The target was an OB domain-containing protein from a Thermoprotei archaeon. Its binding site combined one face of a helix with neighbouring strands and loops, presenting both hydrophobic and charged side chains.

Target sequence: MDEILNFSKVFFPVYIRELLDSPIELEEGKPVLKIEVNNFIFRVRRIRVVAEVSDSREGSRWIDYTLQDGTGEIILRVWHNTSGTSTPLLELENIYIIFGFFKEFKGFRYISPIIVREYNRGDLEAWYQQIELTRKAILKTLTV

Starting design, an 83-residue minibinder: QIDEDDKSDEKVVKRLLRVLKDFFEEEGLSFEERIEKMKIFVYSSDGSPPAIIIIFDNLDDKYLEKLDIALAEKDFNFVFINQ

Structure prediction before any mutation:
């Protein structure tokens, strides 16, 4: 039986594949991902990803950007007139770091952004190294 | 020469503590009280920023989100655990 760690209140670094494939549990009506890492289950709701914008499609109430990080593709949904926060228009083929909420509606999984900035620490390989280092650090901290 | 990255970890820790101090004081919180309730672990890796695990004892969620963003803006690689 895997040990459960709750990261639902921090922006947790993840691969897009995990946003797509991880099981969901509802907590007070909000989707929480259960990401399996070794013998642990990480409960994640707020996420941090680095991804390239591969497509965009503007609708009447939102703009959908297709994000890809080499492990999968997911929609970043930017709602028009988001109160108090404005995500700039994102450029195709640019790489961004995204802080946001994981969302799910009728099987459709997407990211609702809080902060989106250009990624300036290298490429997707550098991001993979940061994810893996962070996971090793968590596991090392929690096991003796 | 490269085998002496213990000093680079010390610089990261000092920079982190300065950012934490500025943050807590700006929010009207006592840095001294918070730091005694925190545990900070730094894990180094060649060619990458170190991974930092910060364990809080019951920090209010509103501060946690602000701090997460502040540390990310200062180019730290970190994860919080809030108990």
């Amino acid at each position: 039986m895997d040990e459960i760690l709750n990261f639902s209140k921090v922006f947790f670094p993840v691969y897009i594949r995990e946003l797509l494939d991880s099981p969901i549990e509802l907590e007070e009506g909000k989707p929480v991902l259960k990401i399996e890492v070794n013998n642990f289950i990480f409960r994640v709701r707020r996420i941090r990803v680095v991804a390239e914008v591969s497509d965009s499609r503007e609708g009447s109430r939102w703009i959908d950007y297709t994000l890809q990080d080499g492990t999968g593709e997911i929609i970043l949904r930017v709602w028009h007139n988001t109160s108090g926060t404005s995500t700039p228009l994102l450029e195709l083929e640019n790489i961004y770091i995204i802080f946001g909420f994981f969302k799910e509606f009728k099987g459709f999984r997407y990211i609702s952004p809080i902060i989106v900035r250009e990624y300036n620490r290298g490429d997707l390989e550098a991001w993979y190294q940061q994810i893996e280092l962070t996971r090793k650090a968590i596991l090392k901290t929690l096991t003796v | 020469q490269i085998d002496e990255d213990d000093k680079s970890d010390e610089k990261v820790v000092k920079r982190l503590l300065r950012v934490l101090k500025d943050f807590f004081e700006e929010e009207g919180l006592s840095f001294e009280e918070r730091i005694e309730k925190m545990k900070i672990f730094v894990y180094s890796s060649d060619g990458s920023p170190p991974a930092i695990i910060i364990i809080f004892d019951n920090l209010d969620d509103k501060y946690l989100e602000k701090l997460d963003i502040a540390l990310a803006e200062k180019d730290f690689n970190f994860v919080f655990i809030n108990q």

The binder met this site with three strands, the adjoining loops and its third helix. All structures and binding outcomes described here were predictions, with no experimental measurements behind them.

## Mutant 1: P50T

The binder's P50, a loop residue that only grazed the target's L133, was swapped for threonine. Checked in silico, P50T looked like a downgrade. No reliable bound arrangement emerged. So marginal a contact hardly explained the loss, and the rigid proline may instead have helped to shape the loop.

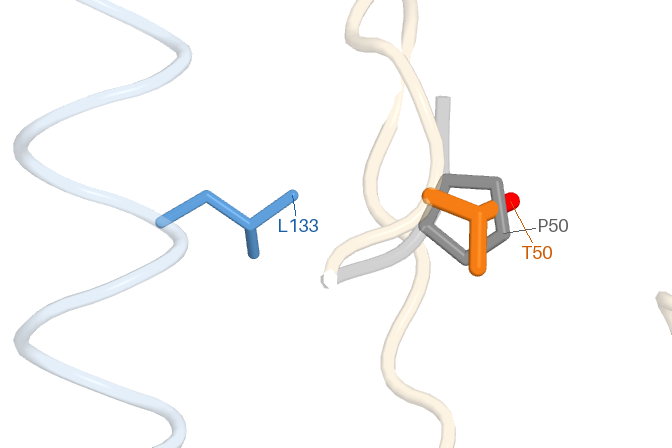
The P50T swap beside the target's L133, with the old side chain in gray, the new one in orange and target residues in blue. Only one of the repeated predictions is pictured each time, with dashes for its possible hydrogen bonds; the text counts only contacts that most of the models share.

## Mutant 2: V79G

V79, on the binder's fourth strand, nestled among the target's F7, F12, P13, T134 and I138. With V79G, the binder's predicted hold loosened. The complex could not be modelled with confidence. Glycine probably left this largely hydrophobic pocket empty and made the strand more flexible.

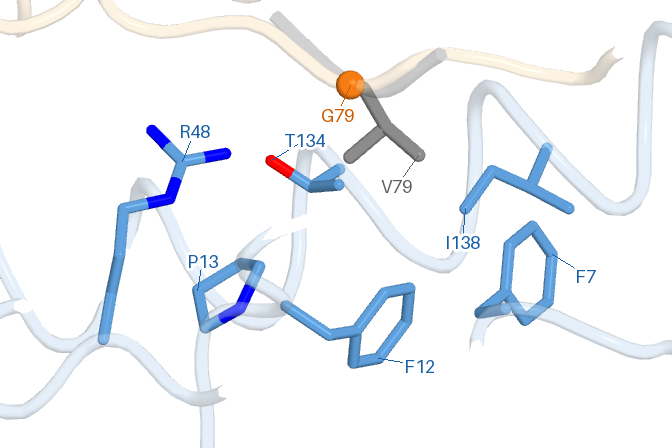
V79G amid the target's F7, F12, P13, T134 and I138.

## Mutant 3: E73P

E73, in the binder's third helix, lay just within reach of the target's R117 and was swapped for proline. The E73P mutant was expected to bind less tightly than the best design so far. Its position on the target was uncertain. Proline lacks a backbone amide hydrogen and may have distorted the helix.

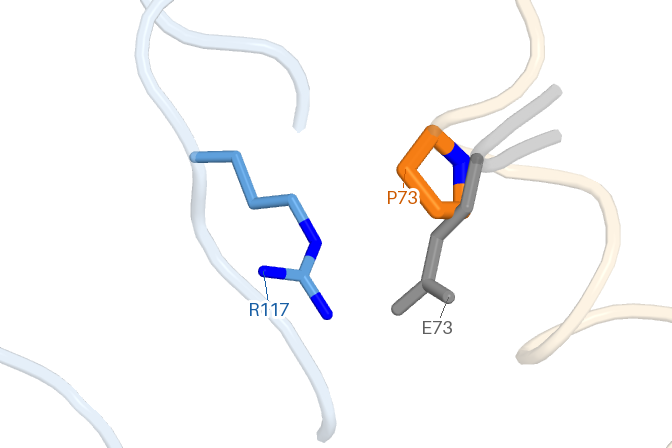
E73P near the target's R117.

## Mutant 4: D61M

D61, in the same binder helix, lay against the target's K9 and formed a salt bridge with it. In silico, D61M looked like a wash, and it was not kept. Methionine still touched that lysine, while the binder's D75 gained a salt bridge to the target's R117. The original charge pair seemed dispensable, or its loss was offset.

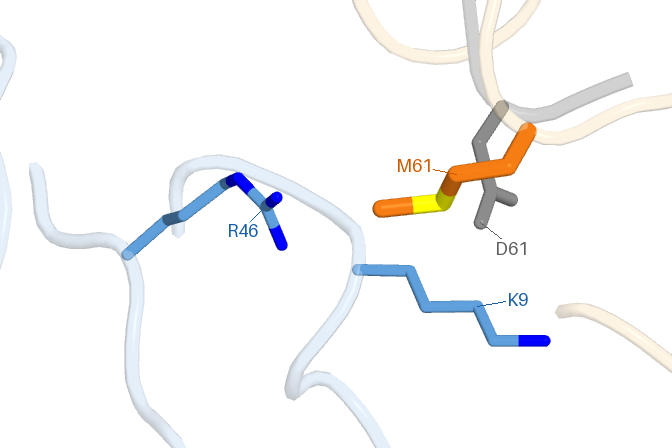
D61M with the target's K9 and R46.

## Mutant 5: S48L

The binder's loop residue S48 formed a hydrogen bond with the target's Q129. With S48L, the modelled hold tightened, and this mutant became the best design so far. Leucine rested against the same glutamine. An exposed hydrogen bond competes with water, so covering the surface with a larger nonpolar side chain was plausibly worth more.

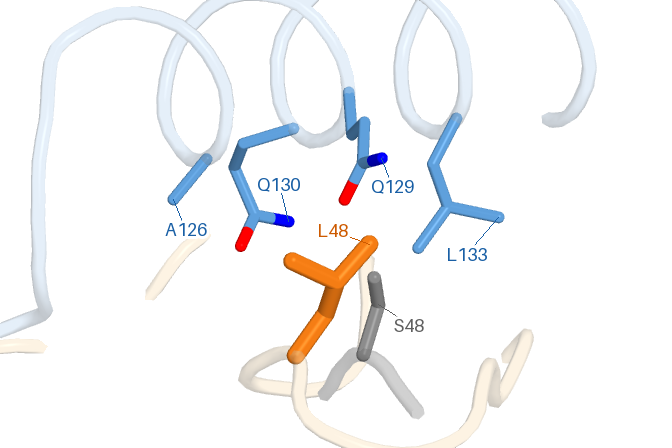
S48L beside the target's A126, Q129, Q130 and L133.

## Mutant 6: A51G

A51, on the binder's third strand, touched the target's L133. The A51G mutant was predicted to bind less tightly than the best design so far. Glycine made no lasting contact, and the binder's Y43 shifted its contacts from the target's K140 and T141 toward L133 and T134. Removing the methyl group probably left a gap and unsettled the packing around it.

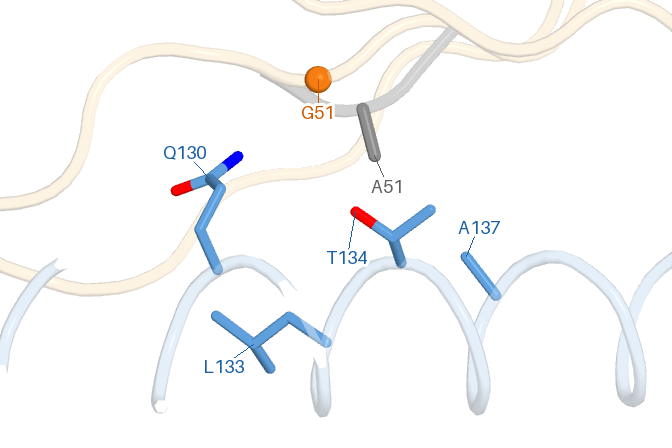
A51G facing the target's Q130, L133, T134 and A137.

## Mutant 7: I53N and D68W

The binder's I53, on the third strand, sat against the target's A137, I138 and T141. Its helical D68 touched the target's V10 and F11 and hydrogen-bonded to the F11 backbone. Checked in silico, I53N with D68W looked like a major downgrade. No dependable complex was obtained. Asparagine put a polar group on a mostly nonpolar patch, and tryptophan replaced a hydrogen-bond acceptor with a bulky ring. Either swap, or both, could have been responsible.

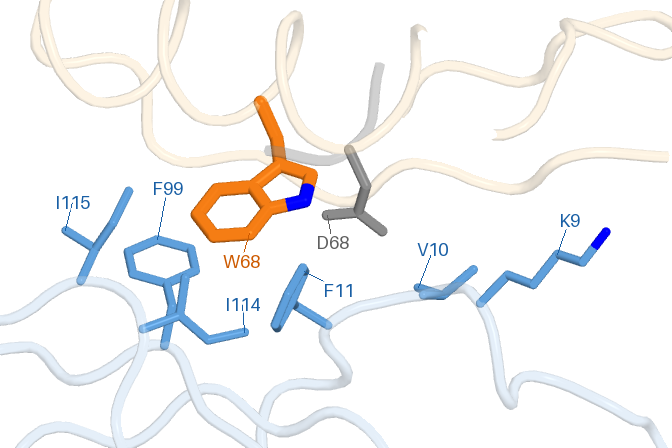
D68W among the target's K9, V10, F11, F99 and I115.

## Mutant 8: P49Q

The binder's loop residue P49 touched the target's R121 and Q130, and made a backbone hydrogen bond to the latter. With P49Q, the computed hold tightened, and the swap joined S48L in the best design so far.

Glutamine kept the hydrogen bond and the arginine contact. The binder's D68 replaced E65 as the salt-bridge partner of the target's R46, and the binder's E73 and F78 gained contacts with the target's I115 and V10, respectively. Since the gains lay elsewhere, a more flexible loop may have let the whole binder settle differently.

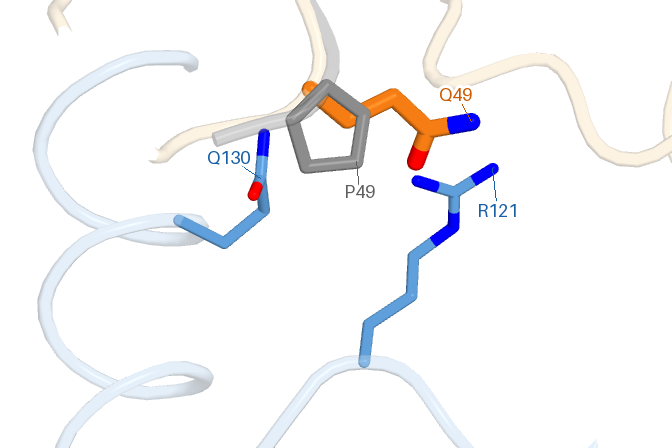
P49Q beside the target's R121 and Q130.

## Mutant 9: A51V

The binder's A51, now touching the target's L133 and T134, was swapped for valine. The A51V mutant was expected to bind about as well as the best design so far, and it was set aside. Valine retained both contacts and also reached the target's A137. There was apparently room for it, although the added contact brought no clear benefit.

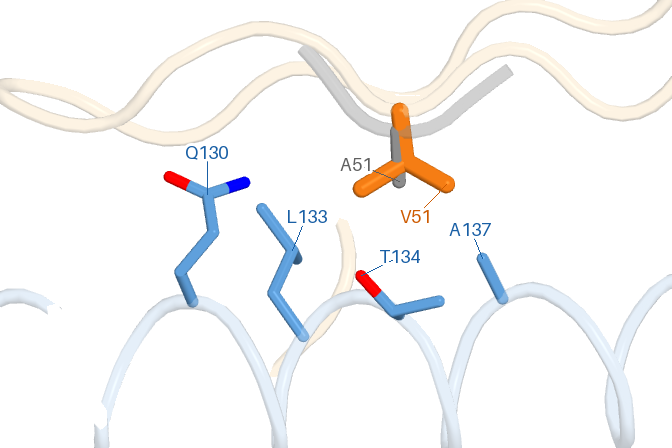
A51V against the target's L133, T134 and A137.

## Mutant 10: S30D and A72F

The binder's loop residue S30 had no persistent target contact. Its helical A72 touched the target's F11 and F99 and made a backbone hydrogen bond to R117. In silico, S30D with A72F looked like a severe downgrade.

Aspartate likewise stayed clear of the target. Phenylalanine touched the target's I97, F99 and R117, but the F11 contact and the hydrogen bond disappeared, as did the salt bridge from the binder's D68 to the target's R46. The large ring may have displaced the helix, though an effect of S30D could not be excluded.

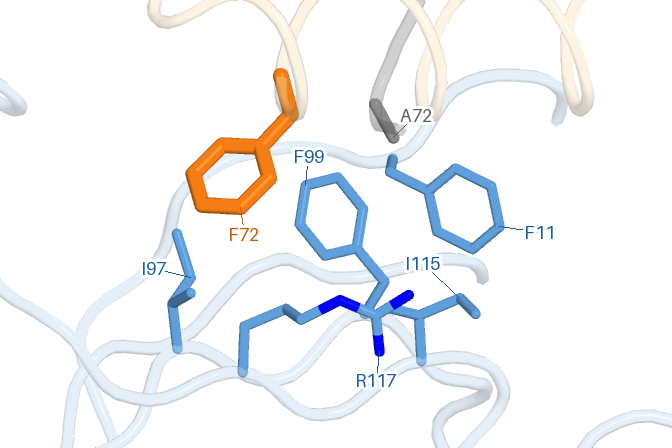
A72F among the target's F11, I97, F99, I115 and R117.

## Mutant 11: I53H

The binder's I53, lying against the target's A137, I138 and T141, was swapped for histidine. With I53H, the predicted hold loosened sharply. Histidine still touched the target's I138 and T141 and hydrogen-bonded to T141, but lost A137. The binder's Y43 also lost its own hydrogen bond to that threonine. A flat, polar ring probably fitted this patch poorly, despite its new bond.

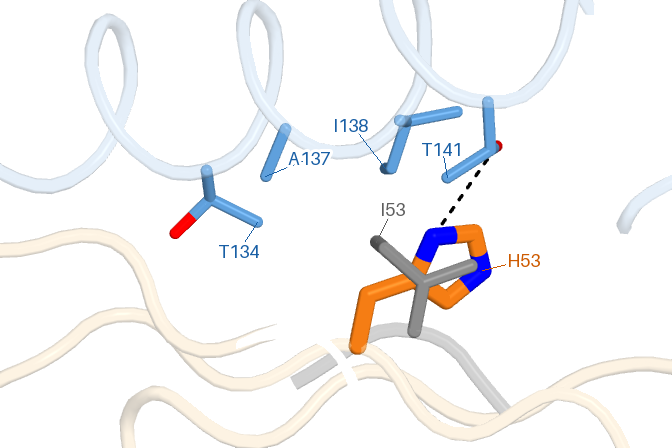
I53H facing the target's A137, I138 and T141.

## Mutant 12: I55Y and I81R

I55, on the binder's third strand, only brushed the target's T141, while I81, on the fourth, touched the target's L142. The mutant carrying I55Y and I81R was predicted to bind more tightly, and it became the best design so far.

Tyrosine lay against the target's T141 and hydrogen-bonded to it, while the binder's Y43 gave up that bond. Arginine rested on the target's F7, and the binder's V79 gained contacts with the target's P13 and T134. The longer side chains may have covered the edge of the site better, but neither swap could be credited alone.

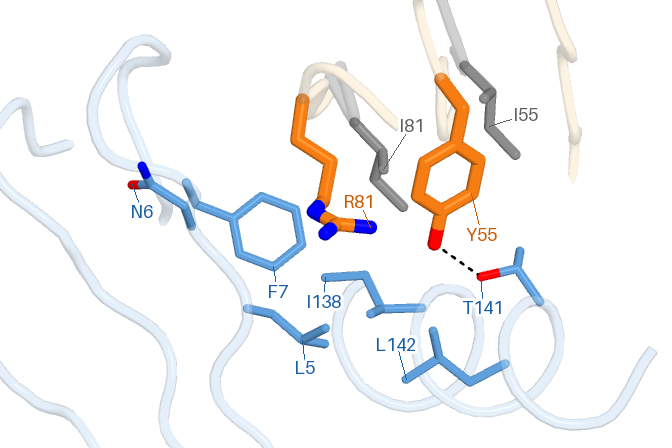
I55Y and I81R near the target's F7, I138, T141 and L142.

## Mutant 13: F78P

F78, on the binder's fourth strand, touched the target's V10 and made a backbone hydrogen bond to the target's R48. Checked in silico, F78P looked like a large downgrade. The binder could no longer be placed reliably. Proline removed the aromatic ring and probably bent the strand away from the geometry that the hydrogen bond required.

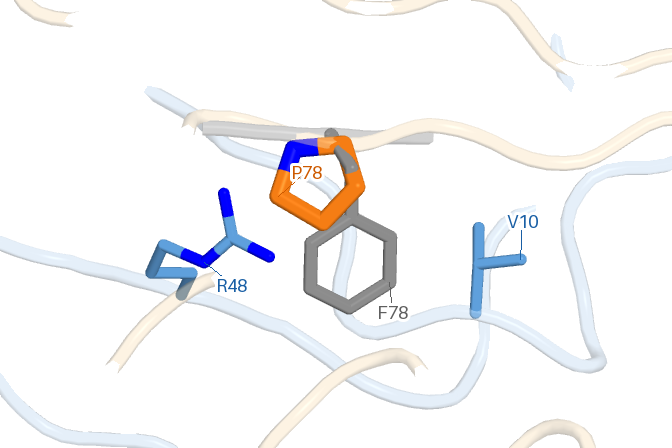
F78P with the target's V10 and R48.

## Mutant 14: A51V

A51V was tried again, now in a binder containing Y55 and R81, where A51 touched only the target's L133. This time the modelled hold tightened, and the swap was carried forward.

Valine again touched the target's L133, T134 and A137. The binder's E65 gained contact with the target's K9, while the binder's N77 lost a hydrogen bond to the target's T134. Alanine had made less contact in this background, so valine perhaps had more to add. A swap's value could evidently depend on the rest of the design.

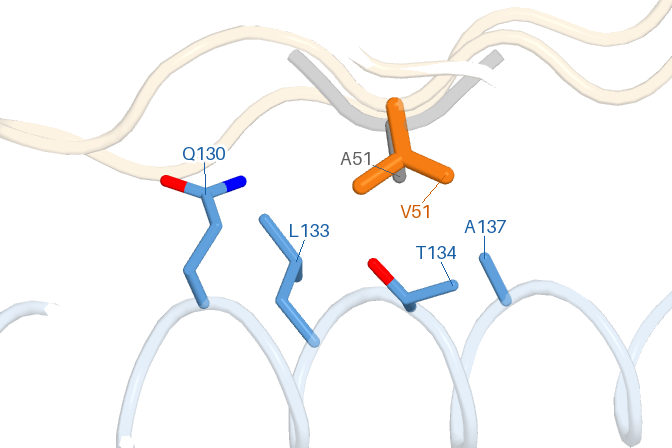
A51V beside the target's Q130, L133, T134 and A137.

## Mutant 15: I53L

The binder's I53, still against the target's A137, I138 and T141, was swapped for its isomer leucine. The I53L mutant was expected to bind far less tightly than the best design so far. Leucine kept the first two contacts but lost the threonine, and the binder's V79 lost touch with the target's I138. Together with the histidine result, this suggested that isoleucine's shape mattered, and that hydrophobicity alone was insufficient.

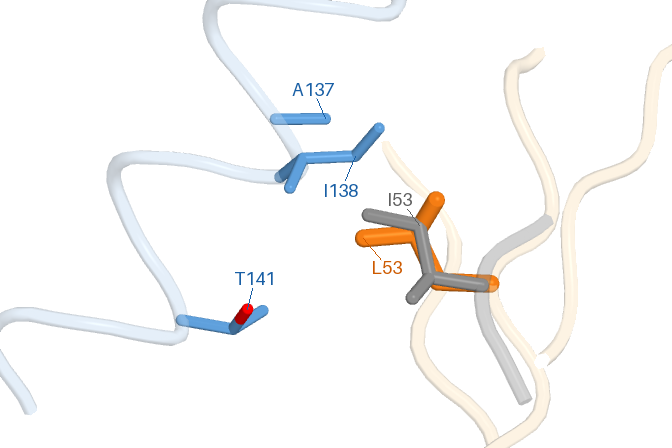
I53L against the target's A137, I138 and T141.

## Mutant 16: N77F

N77, on the binder's fourth strand, hydrogen-bonded to the target's R48 and touched Q130. In silico, N77F looked like a steep downgrade. Phenylalanine reached the target's P13, R48, W127, Q130 and T134, but could not keep the hydrogen bond. The binder's E65 also traded its contacts with the target's K9 for new ones with F11 and R46. The ring probably crowded a partly polar recess and shifted the binder.

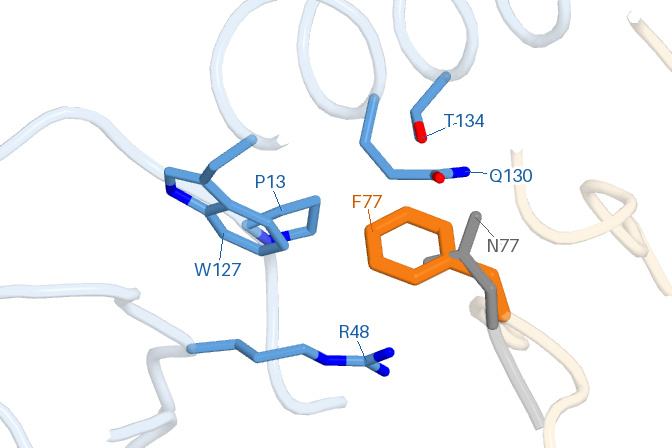
N77F among the target's P13, R48, W127, Q130 and T134.

## What the predictions favored

The best design overall carried S48L, P49Q, A51V, I55Y and I81R. It was predicted to bind far better than the starting design, with a confidently modelled interface.

Final design: QIDEDDKSDEKVVKRLLRVLKDFFEEEGLSFEERIEKMKIFVYSSDGLQPVIIIYFDNLDDKYLEKLDIALAEKDFNFVFRNQ

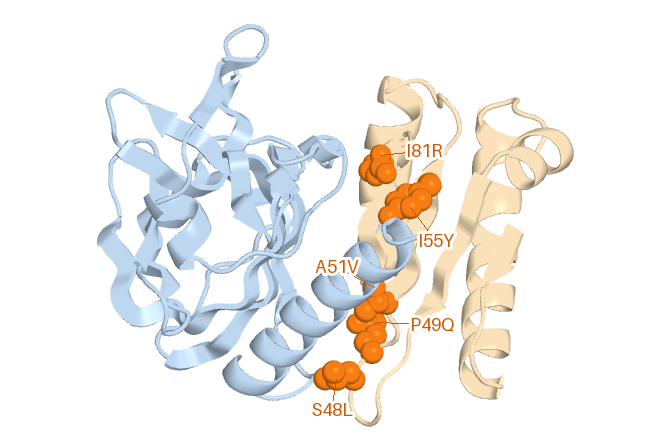
The final complex, with the target in pale blue, the binder in pale orange and side chains that differ from the start as orange spheres.

The predictions favored closely fitting, beta-branched side chains at the centre of the interface. The binder's V51 and I53 covered the target helix from L133 to T141, and its V79 filled the pocket by the target's F7, F12, P13 and I138. Around them, the models preferred leucine at binder position 48, glutamine at 49, and the pairing of Y55 with R81.

The favored design also retained polar anchors. The binder's N77 and the backbone of its F78 bonded to the target's R48, while the binder's D68 engaged the target's F11 backbone and R46. The small A72 let the binder helix lie close to the target's F11 and F99. A negative charge at binder position 61 appeared optional.

The predictions argued against glycine at binder positions 51 and 79, proline at 73 and 78, and threonine in place of P50. They also disfavored replacing I53, even with leucine, and putting a large ring at 77 or, less certainly, at 68 or 72. Across these models, matching the target's shape appeared to matter more than touching more of its residues.